The binder, an antibody Fv, covers a helix and neighbouring loops on the Arf-GAP domain of GCS1, an ADP-ribosylation factor GTPase-activating protein from Saccharomyces cerevisiae. This surface mixes exposed backbone, hydrophobic side chains and charged groups.

Target: RRRLLQLQKIGANKKCMDCGAPNPQWATPKFGAFICLECAGIHRGLGVHISFVRSITMDQFKPEELLRMEKGGNEPLTEWFKSHNIDLSLPQKVKYDNPVAEDYKEKLTCLCEDRVF

Starting design: VH: QVQLVESGGGVVRPGRSLRLSCAASGFTFSKYFMNWVRQAPGKGLEWVAYIFNNPNLTYYRDSVKGRFTISRDDSKNTLYLQMNSLRTEDTAVYYCARDLSPIGSPSINNQAMDVWGLGTTVTVSS VL: DIVMTQSPLSLSVTPGEPASISCRSSQSLLESDGDNYVDWYLQKPGHSPQLLIYLASKRASGVPDRFSGSGSGTEYTLKISRVEAEDVGVYYCMQDLKKPYTFGQGTKLEIK

The predicted pose of the binder on its target:
């Protein structure tokens, strides 16, 4: 819990991954990303197989989810999308529901399990 | 009291169109995701379409994609289903249904439907 | 698409006796968040569906505690500890893990 407060202070995590709103208070642990309330609503609606959300203040994170936030963050996800030609301005329905996004979730899982992607 | 009331059903020939409405009351409509679910005569339930609190974000089952359009007007607390190019297999009772969780509540990530309308009947026959 | 298979498809129960309905999915409905993405509905004769159980085991508001849900992975069960006359209808499980969301075929519960 205090860990999330520390992570929120790291650079790109200070702004919503999707819209840039300051001080995001929600997370999508599958992507290890910090998102605002409005964008969290959109992620919840994509379907849990794509993305699920947690409130940083109201929910308890499982150890695995916290680790994904630690190993991930907004900047690594941004660099992943850019390096794989995913336009960051795409609607979330397109940006997060594609093979590139699926590969990132697996890459992050491998990082959390100390495995090679 | 939380309530959903559908209207706009009827009997039409194949290839024609209908527009269903679902009037919502007793809750903050703009904070909820909404669904259409249908039930053919003597059959089970079939999910049709889903709309976010953001009206530009929609999902459809494959069999209606391109023919049906789900929409909402938050100023009128109304959900819509525009059904074009109707086929006999679209014959069903159509229910609107509210997602369990409003935006901003503690995270419940599933799409259970806690409030359902009474249904409106669509019959497509030659 | 995830296929949801209910058993039995029809059930006759003596009032006051327990009832059990099973739902099997073609793939696991357990998500990495620790939740099982199965909901249960009852459709009473002549009525629209009503939510009974969400996330496999959580009772919806106003649902009597004689209804309970359990299961994980691909196997899920709805139990009624003591069936009452008002419990007559068709019970559906639904998965909401992956679009398109899909229902089981239904289980008709009748009173003997």
């Amino acid at each position: 819990r205090r860990r999330l407060l520390q992570l929120q202070k790291i650079g790109a995590n200070k702004k919503c991954m999707d819209c840039g709103a300051p001080n995001p208070q929600w997370a999508t642990p599958k992507f290890g990303a910090f998102i605002c309330l409005e964008c969290a609503g959109i992620h919840r609606g994509l379907g849990v197989h794509i993305s699920f959300v947690r409130s940083i203040t109201m929910d308890q994170f499982k150890p695995e989810e916290l680790l994904r936030m630690e190993k991930g963050g907004n900047e690594p996800l941004t660099e992943w999308f850019k390096s794989h030609n995913i336009d960051l301005s795409l609607p979330q329905k397109v940006k997060y529901d594609n093979p590139v996004a699926e590969d990132y979730k697996e890459k992050l899982t491998c990082l959390c399990e100390d495995r090679v992607f | 009291q939380v309530q959903l009331v559908e209207s706009g059903g009827g009997v039409v020939r194949p290839g024609r169109s209908l527009r269903l409405s679902c009037a919502a009351s007793g809750f903050t409509f703009s904070k909820y995701f909404m669904n259409w679910v249908r039930q053919a005569p003597g059959k089970g339930l079939e999910w049709v379409a889903y709309i976010f609190n953001n009206p530009n974000l929609t999902y459809y089952r494959d069999s209606v994609k391109g023919r049906f359009t789900i929409s909402r007007d938050d100023s009128k607390n109304t959900l819509y289903l525009q059904m074009n190019s109707l086929r006999t297999e679209d014959t069903a009772v159509y229910y609107c249904a509210r997602d369990l969780s409003p935006i901003g509540s503690p995270s419940i990530n599933n799409q259970a439907m806690d409030v359902w309308g009474l249904g409106t009947t669509v019959t497509v026959s030659s | 698409d995830i296929v949801m298979t209910q058993s039995p498809l029809s059930l006759s129960v003596t009032p006051g006796e327990p009832a059990s309905i099973s739902c099997r999915s073609s793939q696991s409905l357990l998500e990495s968040d620790g939740d099982n993405y199965v909901d249960w509905y009852l459709q009473k004769p002549g009525h629209s569906p009503q939510l009974l159980i969400y996330l496999a085991s959580k009772r919806a508001s106003g649902v009597p505690d004689r209804f309970s849900g359990s299961g994980s992975g691909t196997e899920y069960t709805l139990k009624i500890s003591r069936v009452e006359a008002e419990d007559v209808g068709v019970y559906y499980c639904m998965q909401d893990l992956k679009k398109p969301y899909t229902f089981g075929q239904g289980t008709k519960l009748e009173i003997k």

All structures and binding outcomes here are computed, not measured. Numbering is sequential along each chain, and residues without a heavy-chain or light-chain label belong to the target. Each variant is made from the incumbent, the best design so far.

Heavy-chain Y59H/D99E with light-chain D33Y changes residues touching Lys93, Arg44 and Phe52, respectively. In the prediction, this binder probably engages the target less tightly than the incumbent does. The Arg44 salt bridge survives and the new tyrosine reaches Glu64, Glu65 and Arg68, but a lost backbone hydrogen bond to Lys93 may offset that.

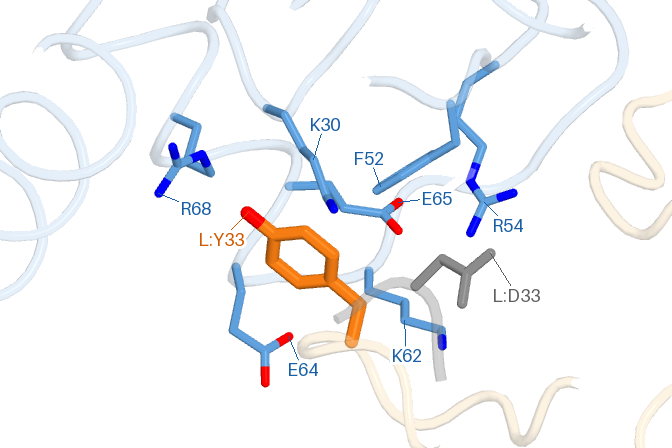
Light-chain D33Y near Phe52 and Arg68, with the old side chain gray, the new one orange and target residues blue. In every panel, a dashed line is a polar contact in that particular model; the text goes by what most predictions agree on, which may be fewer bonds.

Light-chain E31D/L97D alters Lys30's salt-bridge partner and a leucine resting on Val48. The variant is predicted to bind less strongly than the incumbent. The bridge persists, but light-chain Asp97 leaves Val48, plausibly because a carboxylate suits that hydrophobic surface poorly.

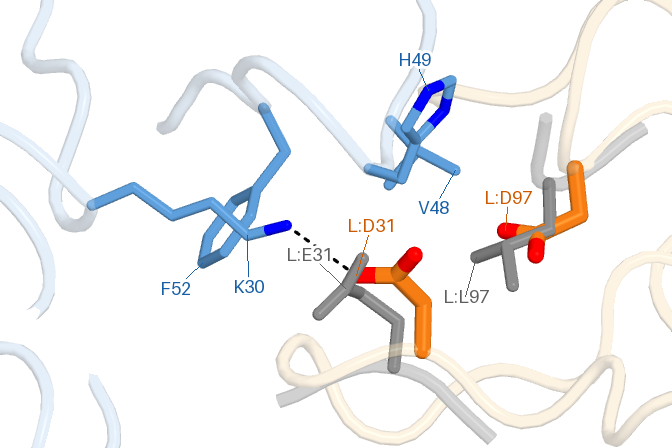
Light-chain E31D/L97D near Lys30, Val48 and His49.

Heavy-chain F52L/N109I with light-chain D33Y replaces a ring against Ile42, Gly45 and Leu46, and two neighbours of Phe52. According to the prediction, the binder becomes worse at holding the target. The tyrosine again spreads widely, but the leucine misses Leu46, and isoleucine cannot reproduce the asparagine's hydrogen bond to the Val53 backbone, a likely cost.

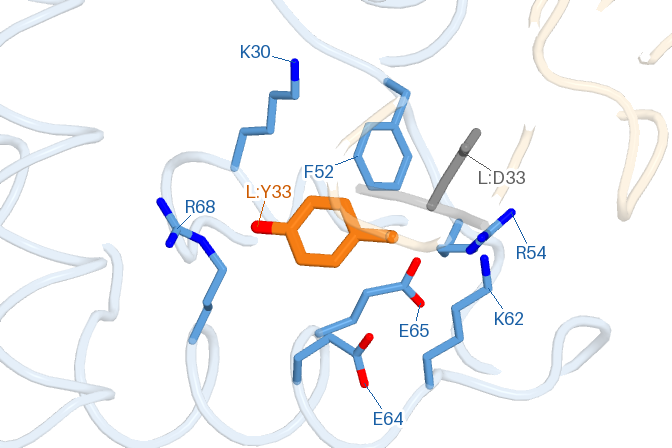
Light-chain D33Y near Phe52, Lys62 and Arg68.

Heavy-chain N110Y with light-chain E31I/K98N changes residues that graze Arg44, pair with Lys30 and lean on His49. Next to the incumbent, the variant is expected to bind worse. New hydrogen bonds reach Arg44 and His49, perhaps too little to repay the lost Lys30 salt bridge and backbone bonds elsewhere.

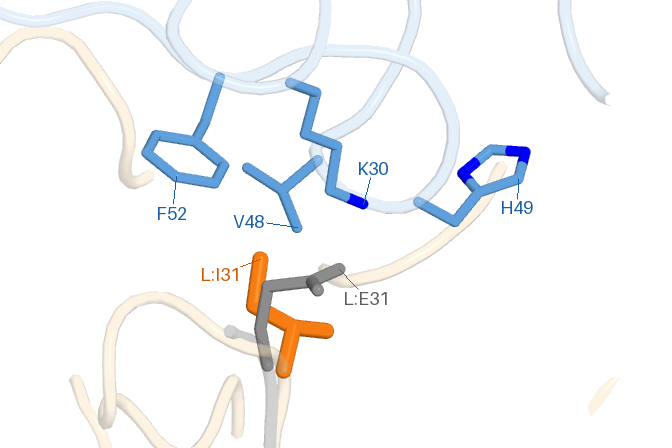
Light-chain E31I near Lys30 and Val48.

Heavy-chain S101V/S107G replaces serines hydrogen-bonded to Arg44 and to Val53 and Asp59. With these changes, modelled engagement is slightly better, and the variant becomes the incumbent. Glycine keeps the backbone bond to Asp59, while Arg44 trades its salt bridge for backbone bonds with heavy-chain Pro102 and Ser105. The CDR-H3 loop may settle more comfortably.

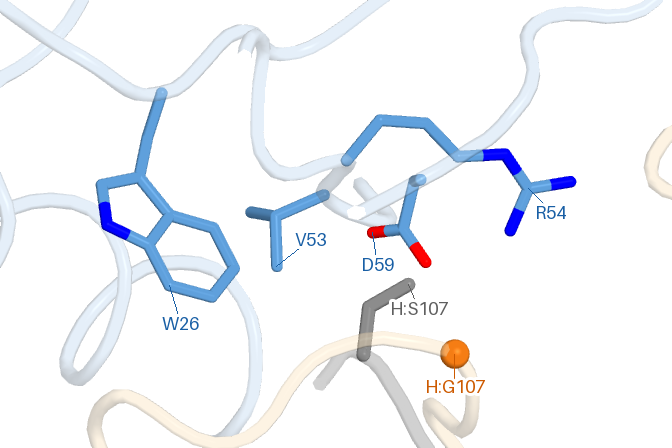
Heavy-chain S107G near Val53 and Asp59.

Light-chain E31W/Y37M replaces Lys30's partner and a tyrosine, both touching Val48. This binder is predicted to engage the target less tightly than the incumbent does. Both new residues reach Val48 and tryptophan bonds to its backbone, but losing the Lys30 salt bridge and backbone bonds to Arg44 may outweigh that.

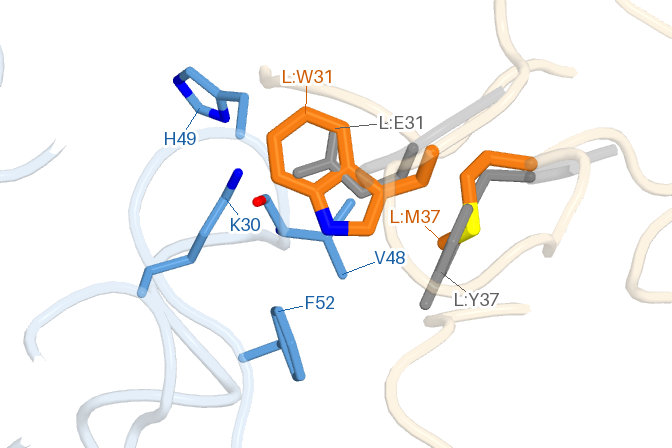
Light-chain E31W/Y37M near Lys30, Val48 and His49.

Heavy-chain S105D/P106Q changes a serine bonded to Arg44 and a proline against Met58. Computed binding is weaker than the incumbent's. Glutamine still meets Met58, while aspartate only skims Trp26. Removing the rigid proline may loosen the loop.

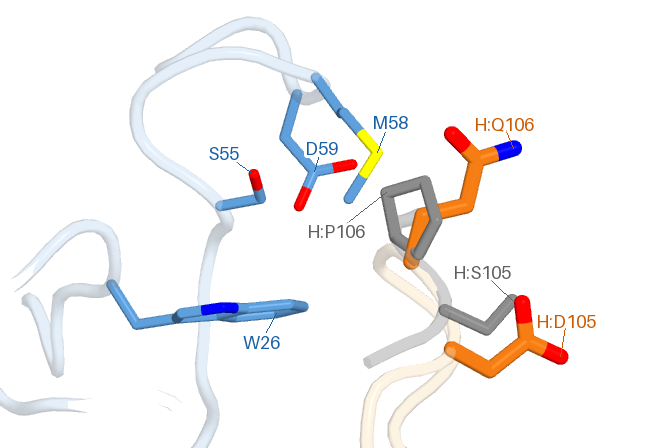
Heavy-chain S105D/P106Q near Trp26 and Met58.

Heavy-chain S105F with light-chain E31Y/K98S alters contacts with Arg44, Lys30 and His49. The prediction makes this binder slightly better at holding the target, so it is carried forward. Tyrosine lies across Lys30, Val48 and Phe52 and bonds to the Val48 backbone, while heavy-chain Asp99 regains its Arg44 salt bridge. Either could help; the phenylalanine merely brushes Trp26.

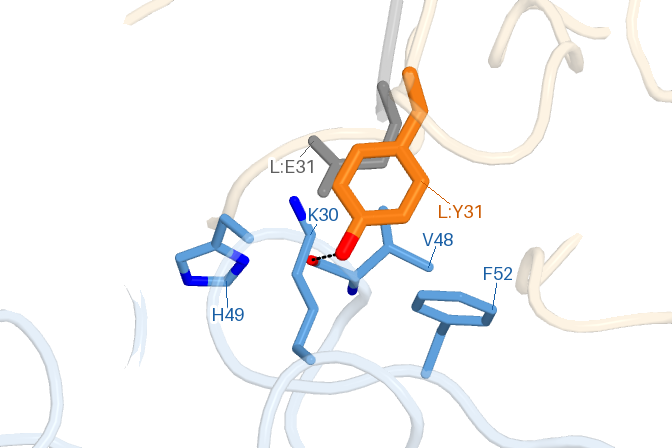
Light-chain E31Y near Lys30, Val48 and Phe52.

Heavy-chain N53M/I103L with light-chain Y31E changes a residue grazing Glu38, another against Leu37 and Gly41, and that same tyrosine. Next to the incumbent, the variant is predicted to bind slightly better, and replaces it. Glutamate restores the Lys30 salt bridge, and leucine rests on Leu37 and Glu38. Charge pairing or a better helix fit could be responsible.

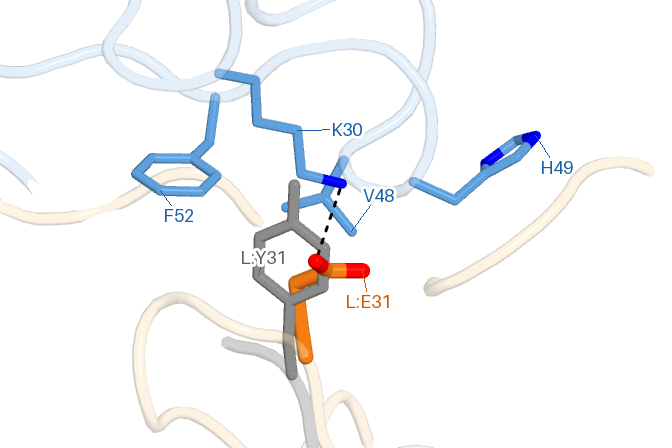
Light-chain Y31E near Lys30 and Val48.

Heavy-chain Y59I/N109F replaces a tyrosine against Lys93 and the asparagine bonded to Val53. With these in place, modelled engagement is far worse than the incumbent's. Isoleucine retains Lys93, but phenylalanine presses on Val53 and Arg44 without the hydrogen bond. Its bulk may explain why Arg44 loses its salt bridge.

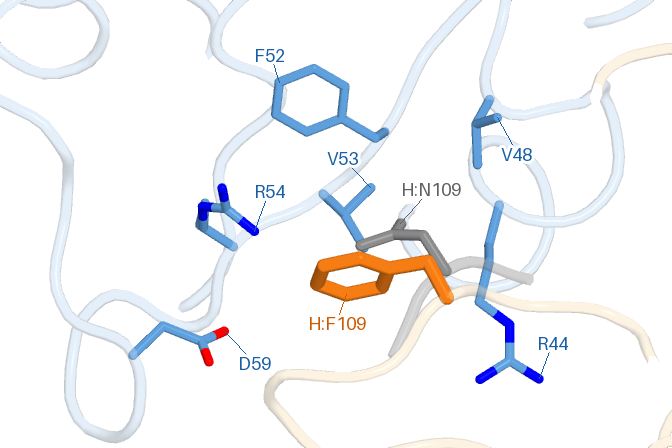
Heavy-chain N109F near Arg44, Phe52 and Val53.

Heavy-chain L103H/P106F changes the leucine on Leu37 and Glu38 and the proline on Met58. This binder is expected to engage the target far less tightly than the incumbent does. Histidine keeps the leucine's contacts and phenylalanine adds Trp26 and Ser55, yet hydrogen bonds to Gly45 and Asp59 vanish, suggesting a displaced loop.

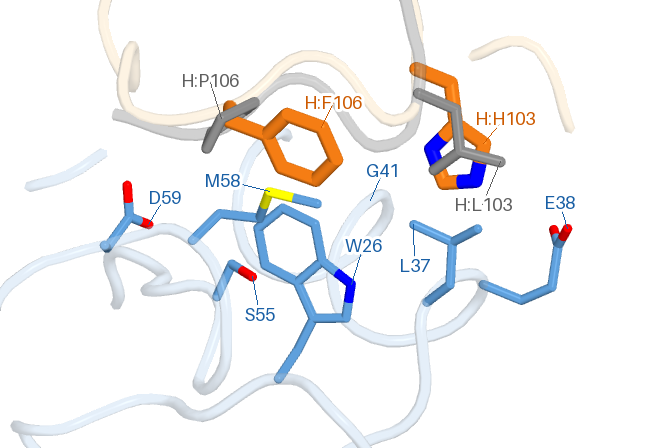
Heavy-chain L103H/P106F near Trp26, Leu37 and Met58.

Heavy-chain F33D/D99W/V101I alters a ring on Gly45, the acid paired with Arg44 and a valine grazing that arginine. The variant is predicted to bind less strongly than the incumbent. The new aspartate finds no lasting partner, and tryptophan meets Arg44 without balancing its charge. Both plausibly loosen the hold on the helix.

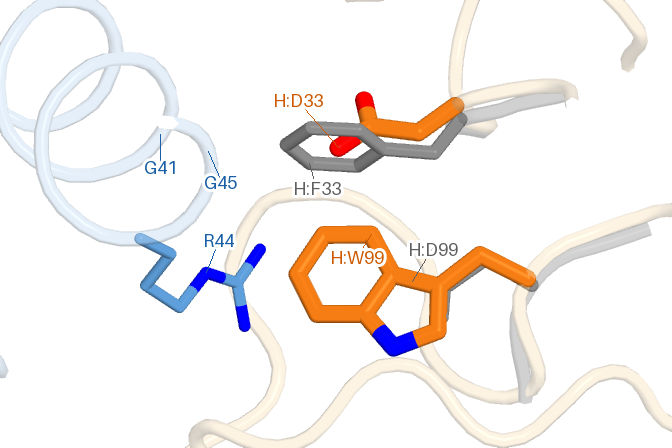
Heavy-chain F33D/D99W near Gly41, Arg44 and Gly45.

Heavy-chain L103I/G107S/I108L changes the Leu37 contact and residues with backbone bonds to Asp59 and Arg44. According to the prediction, the binder becomes worse at holding the target. Those interactions survive, and serine adds hydrogen bonds to Val53 and Asp59, so the contacts do not readily explain the result.

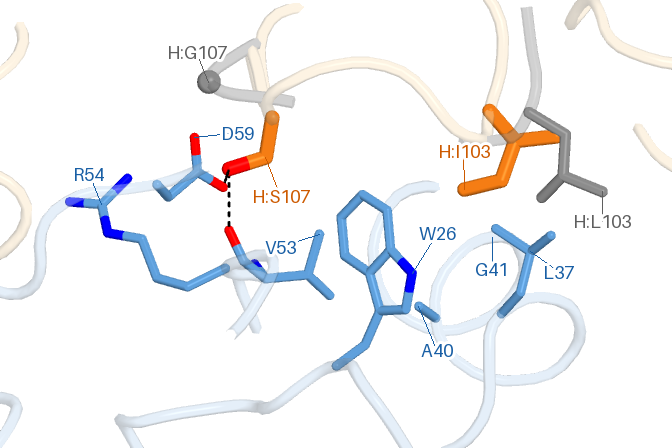
Heavy-chain L103I/G107S near Leu37, Val53 and Asp59.

Heavy-chain Y50T/V101D with light-chain E31I replaces a tyrosine bonded to the Gly45 backbone, the valine near Arg44 and Lys30's partner. Next to the incumbent, predicted binding is far worse. Threonine falls short of the target, aspartate only grazes Arg44, and the Lys30 and Arg44 salt bridges disappear. These losses probably add up.

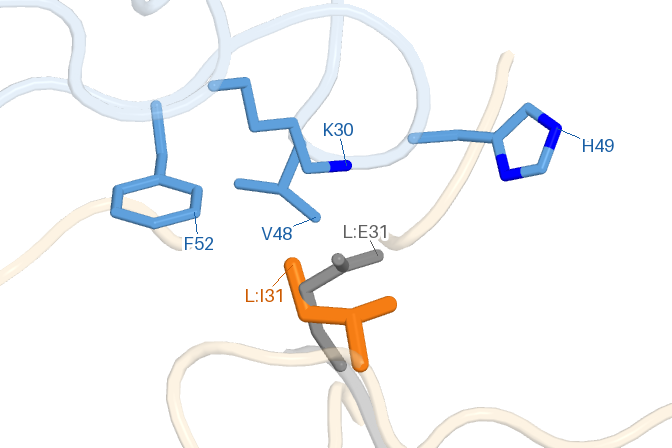
Light-chain E31I near Lys30, Val48 and Phe52.

Heavy-chain V101S/L103I/Q111H alters that valine, the Leu37 contact and a glutamine bonded to the Arg44 backbone. With these changes, modelled engagement about matches that of the incumbent, which stays. Histidine preserves the bond, serine gains a backbone bond to Arg44 and isoleucine shifts to Gly41, apparently balancing losses elsewhere.

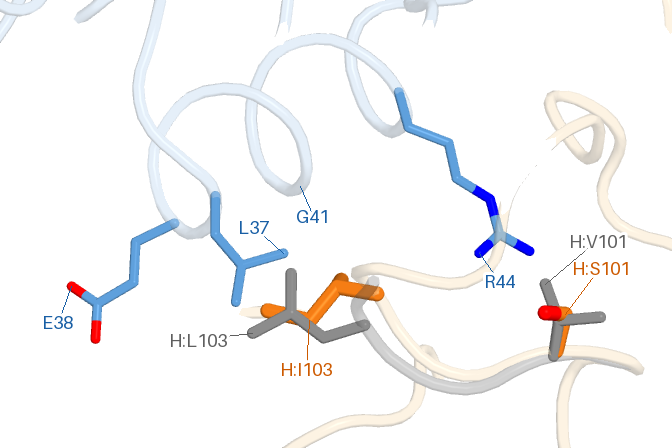
Heavy-chain V101S/L103I near Leu37, Gly41 and Arg44.

Heavy-chain N109P with light-chain E31D/S98Q changes the partners of Val53 and Lys30 and a serine skimming His49. This binder is predicted to engage the target far less tightly than the incumbent does. Lys30 stays paired and glutamine meets His49, but the Val53 bond and Arg44 salt bridge are gone, possibly because proline distorts the loop.

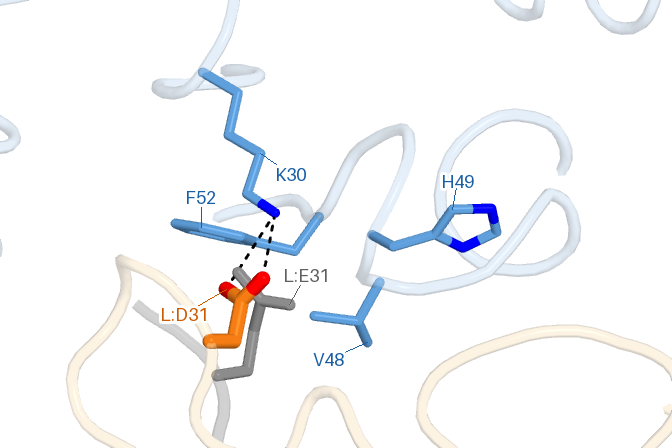
Light-chain E31D near Lys30 and Val48.

Heavy-chain F52T/F105E replaces one ring against Gly41 and Ile42 and another brushing Trp26. Computed binding is slightly stronger, making this variant the incumbent. Neither new side chain makes much contact, but heavy-chain Pro55 now meets Ile42 and heavy-chain Leu57 meets Lys93. The smaller threonine may let CDR-H2 reseat.

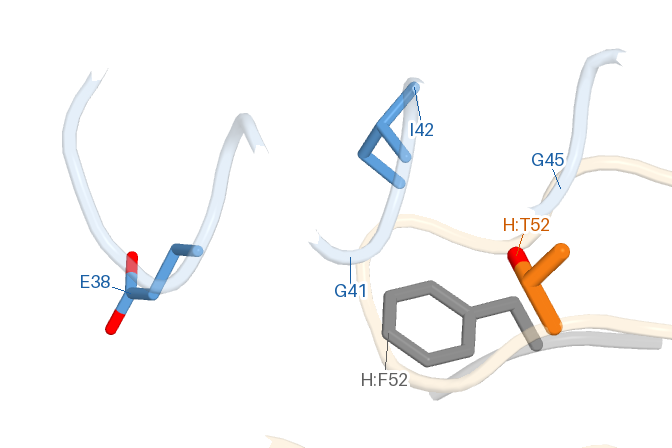
Heavy-chain F52T near Gly41, Ile42 and Gly45.

Heavy-chain N110S/Q111N with light-chain K58N changes a residue with a backbone bond to Arg44, another grazing it, and a lysine lacking stable contact. The prediction makes this binder worse at holding the target. Both heavy-chain replacements only skim Arg44, and the lost bond, along with another to His49, may be the cost.

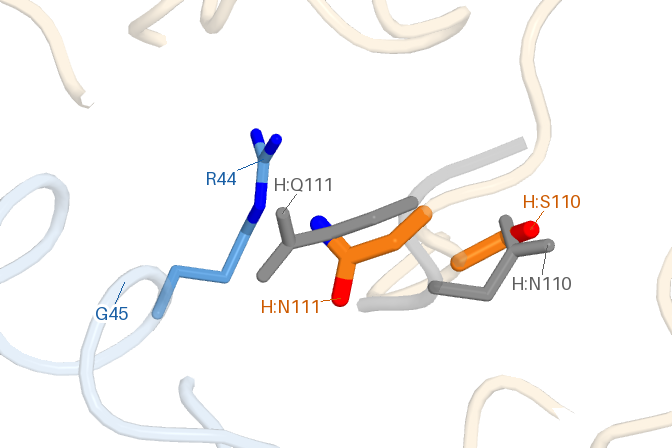
Heavy-chain N110S/Q111N near Arg44 and Gly45.

Light-chain E31Q/D33L/Y37M alters contacts with Lys30, Phe52 and Val48, respectively. Next to the incumbent, the variant is expected to bind worse. Leucine reaches Arg68 and methionine keeps Val48, but glutamine offers Lys30 only a hydrogen bond. Removing two acids beside basic target residues may weaken the attraction.

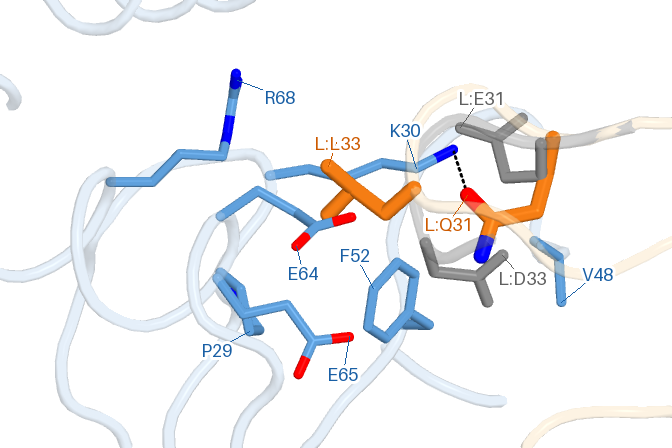
Light-chain E31Q/D33L near Lys30, Phe52 and Arg68, with the old binder overlaid on the new pose.

The best design carries heavy-chain F52T/N53M/S101V/I103L/S105E/S107G and light-chain K98S. Although each accepted step is slight, it is predicted to bind far better than the start, with a confidently modelled interface.

Final design: VH: QVQLVESGGGVVRPGRSLRLSCAASGFTFSKYFMNWVRQAPGKGLEWVAYITMNPNLTYYRDSVKGRFTISRDDSKNTLYLQMNSLRTEDTAVYYCARDLVPLGEPGINNQAMDVWGLGTTVTVSS VL: DIVMTQSPLSLSVTPGEPASISCRSSQSLLESDGDNYVDWYLQKPGHSPQLLIYLASKRASGVPDRFSGSGSGTEYTLKISRVEAEDVGVYYCMQDLSKPYTFGQGTKLEIK

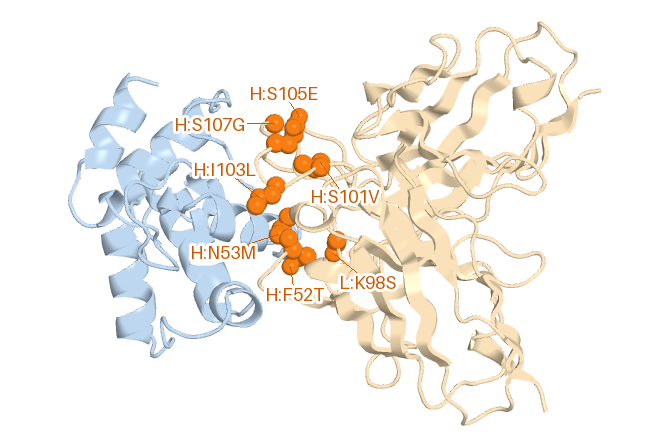
The final complex, with the target pale blue, the binder pale orange and side chains that differ from the start as orange spheres.

Because every variant combines changes, preferences at single positions remain inferences. The predictions favor a binder that holds Arg44 and Gly45 with aromatic heavy-chain Phe33 and Tyr50, acidic heavy-chain Asp99 and CDR-H3 backbone bonds. Every large predicted drop includes loss of that tyrosine's hydrogen bond to Gly45. They also favor proline at heavy-chain 106 against Met58, glycine at heavy-chain 107 beside Asp59, and asparagine at heavy-chain 109 to bond with the Val53 backbone.

At light-chain 31, the predictions favor glutamate opposite Lys30, though tyrosine is tolerated, while light-chain Tyr37 and Leu97 give Val48 hydrophobic cover. They argue against nonpolar replacements at heavy-chain 109, acids in place of the hydrophobic residues on Gly45 and Val48, and bulky rings that gain contact at the expense of existing hydrogen bonds and salt bridges.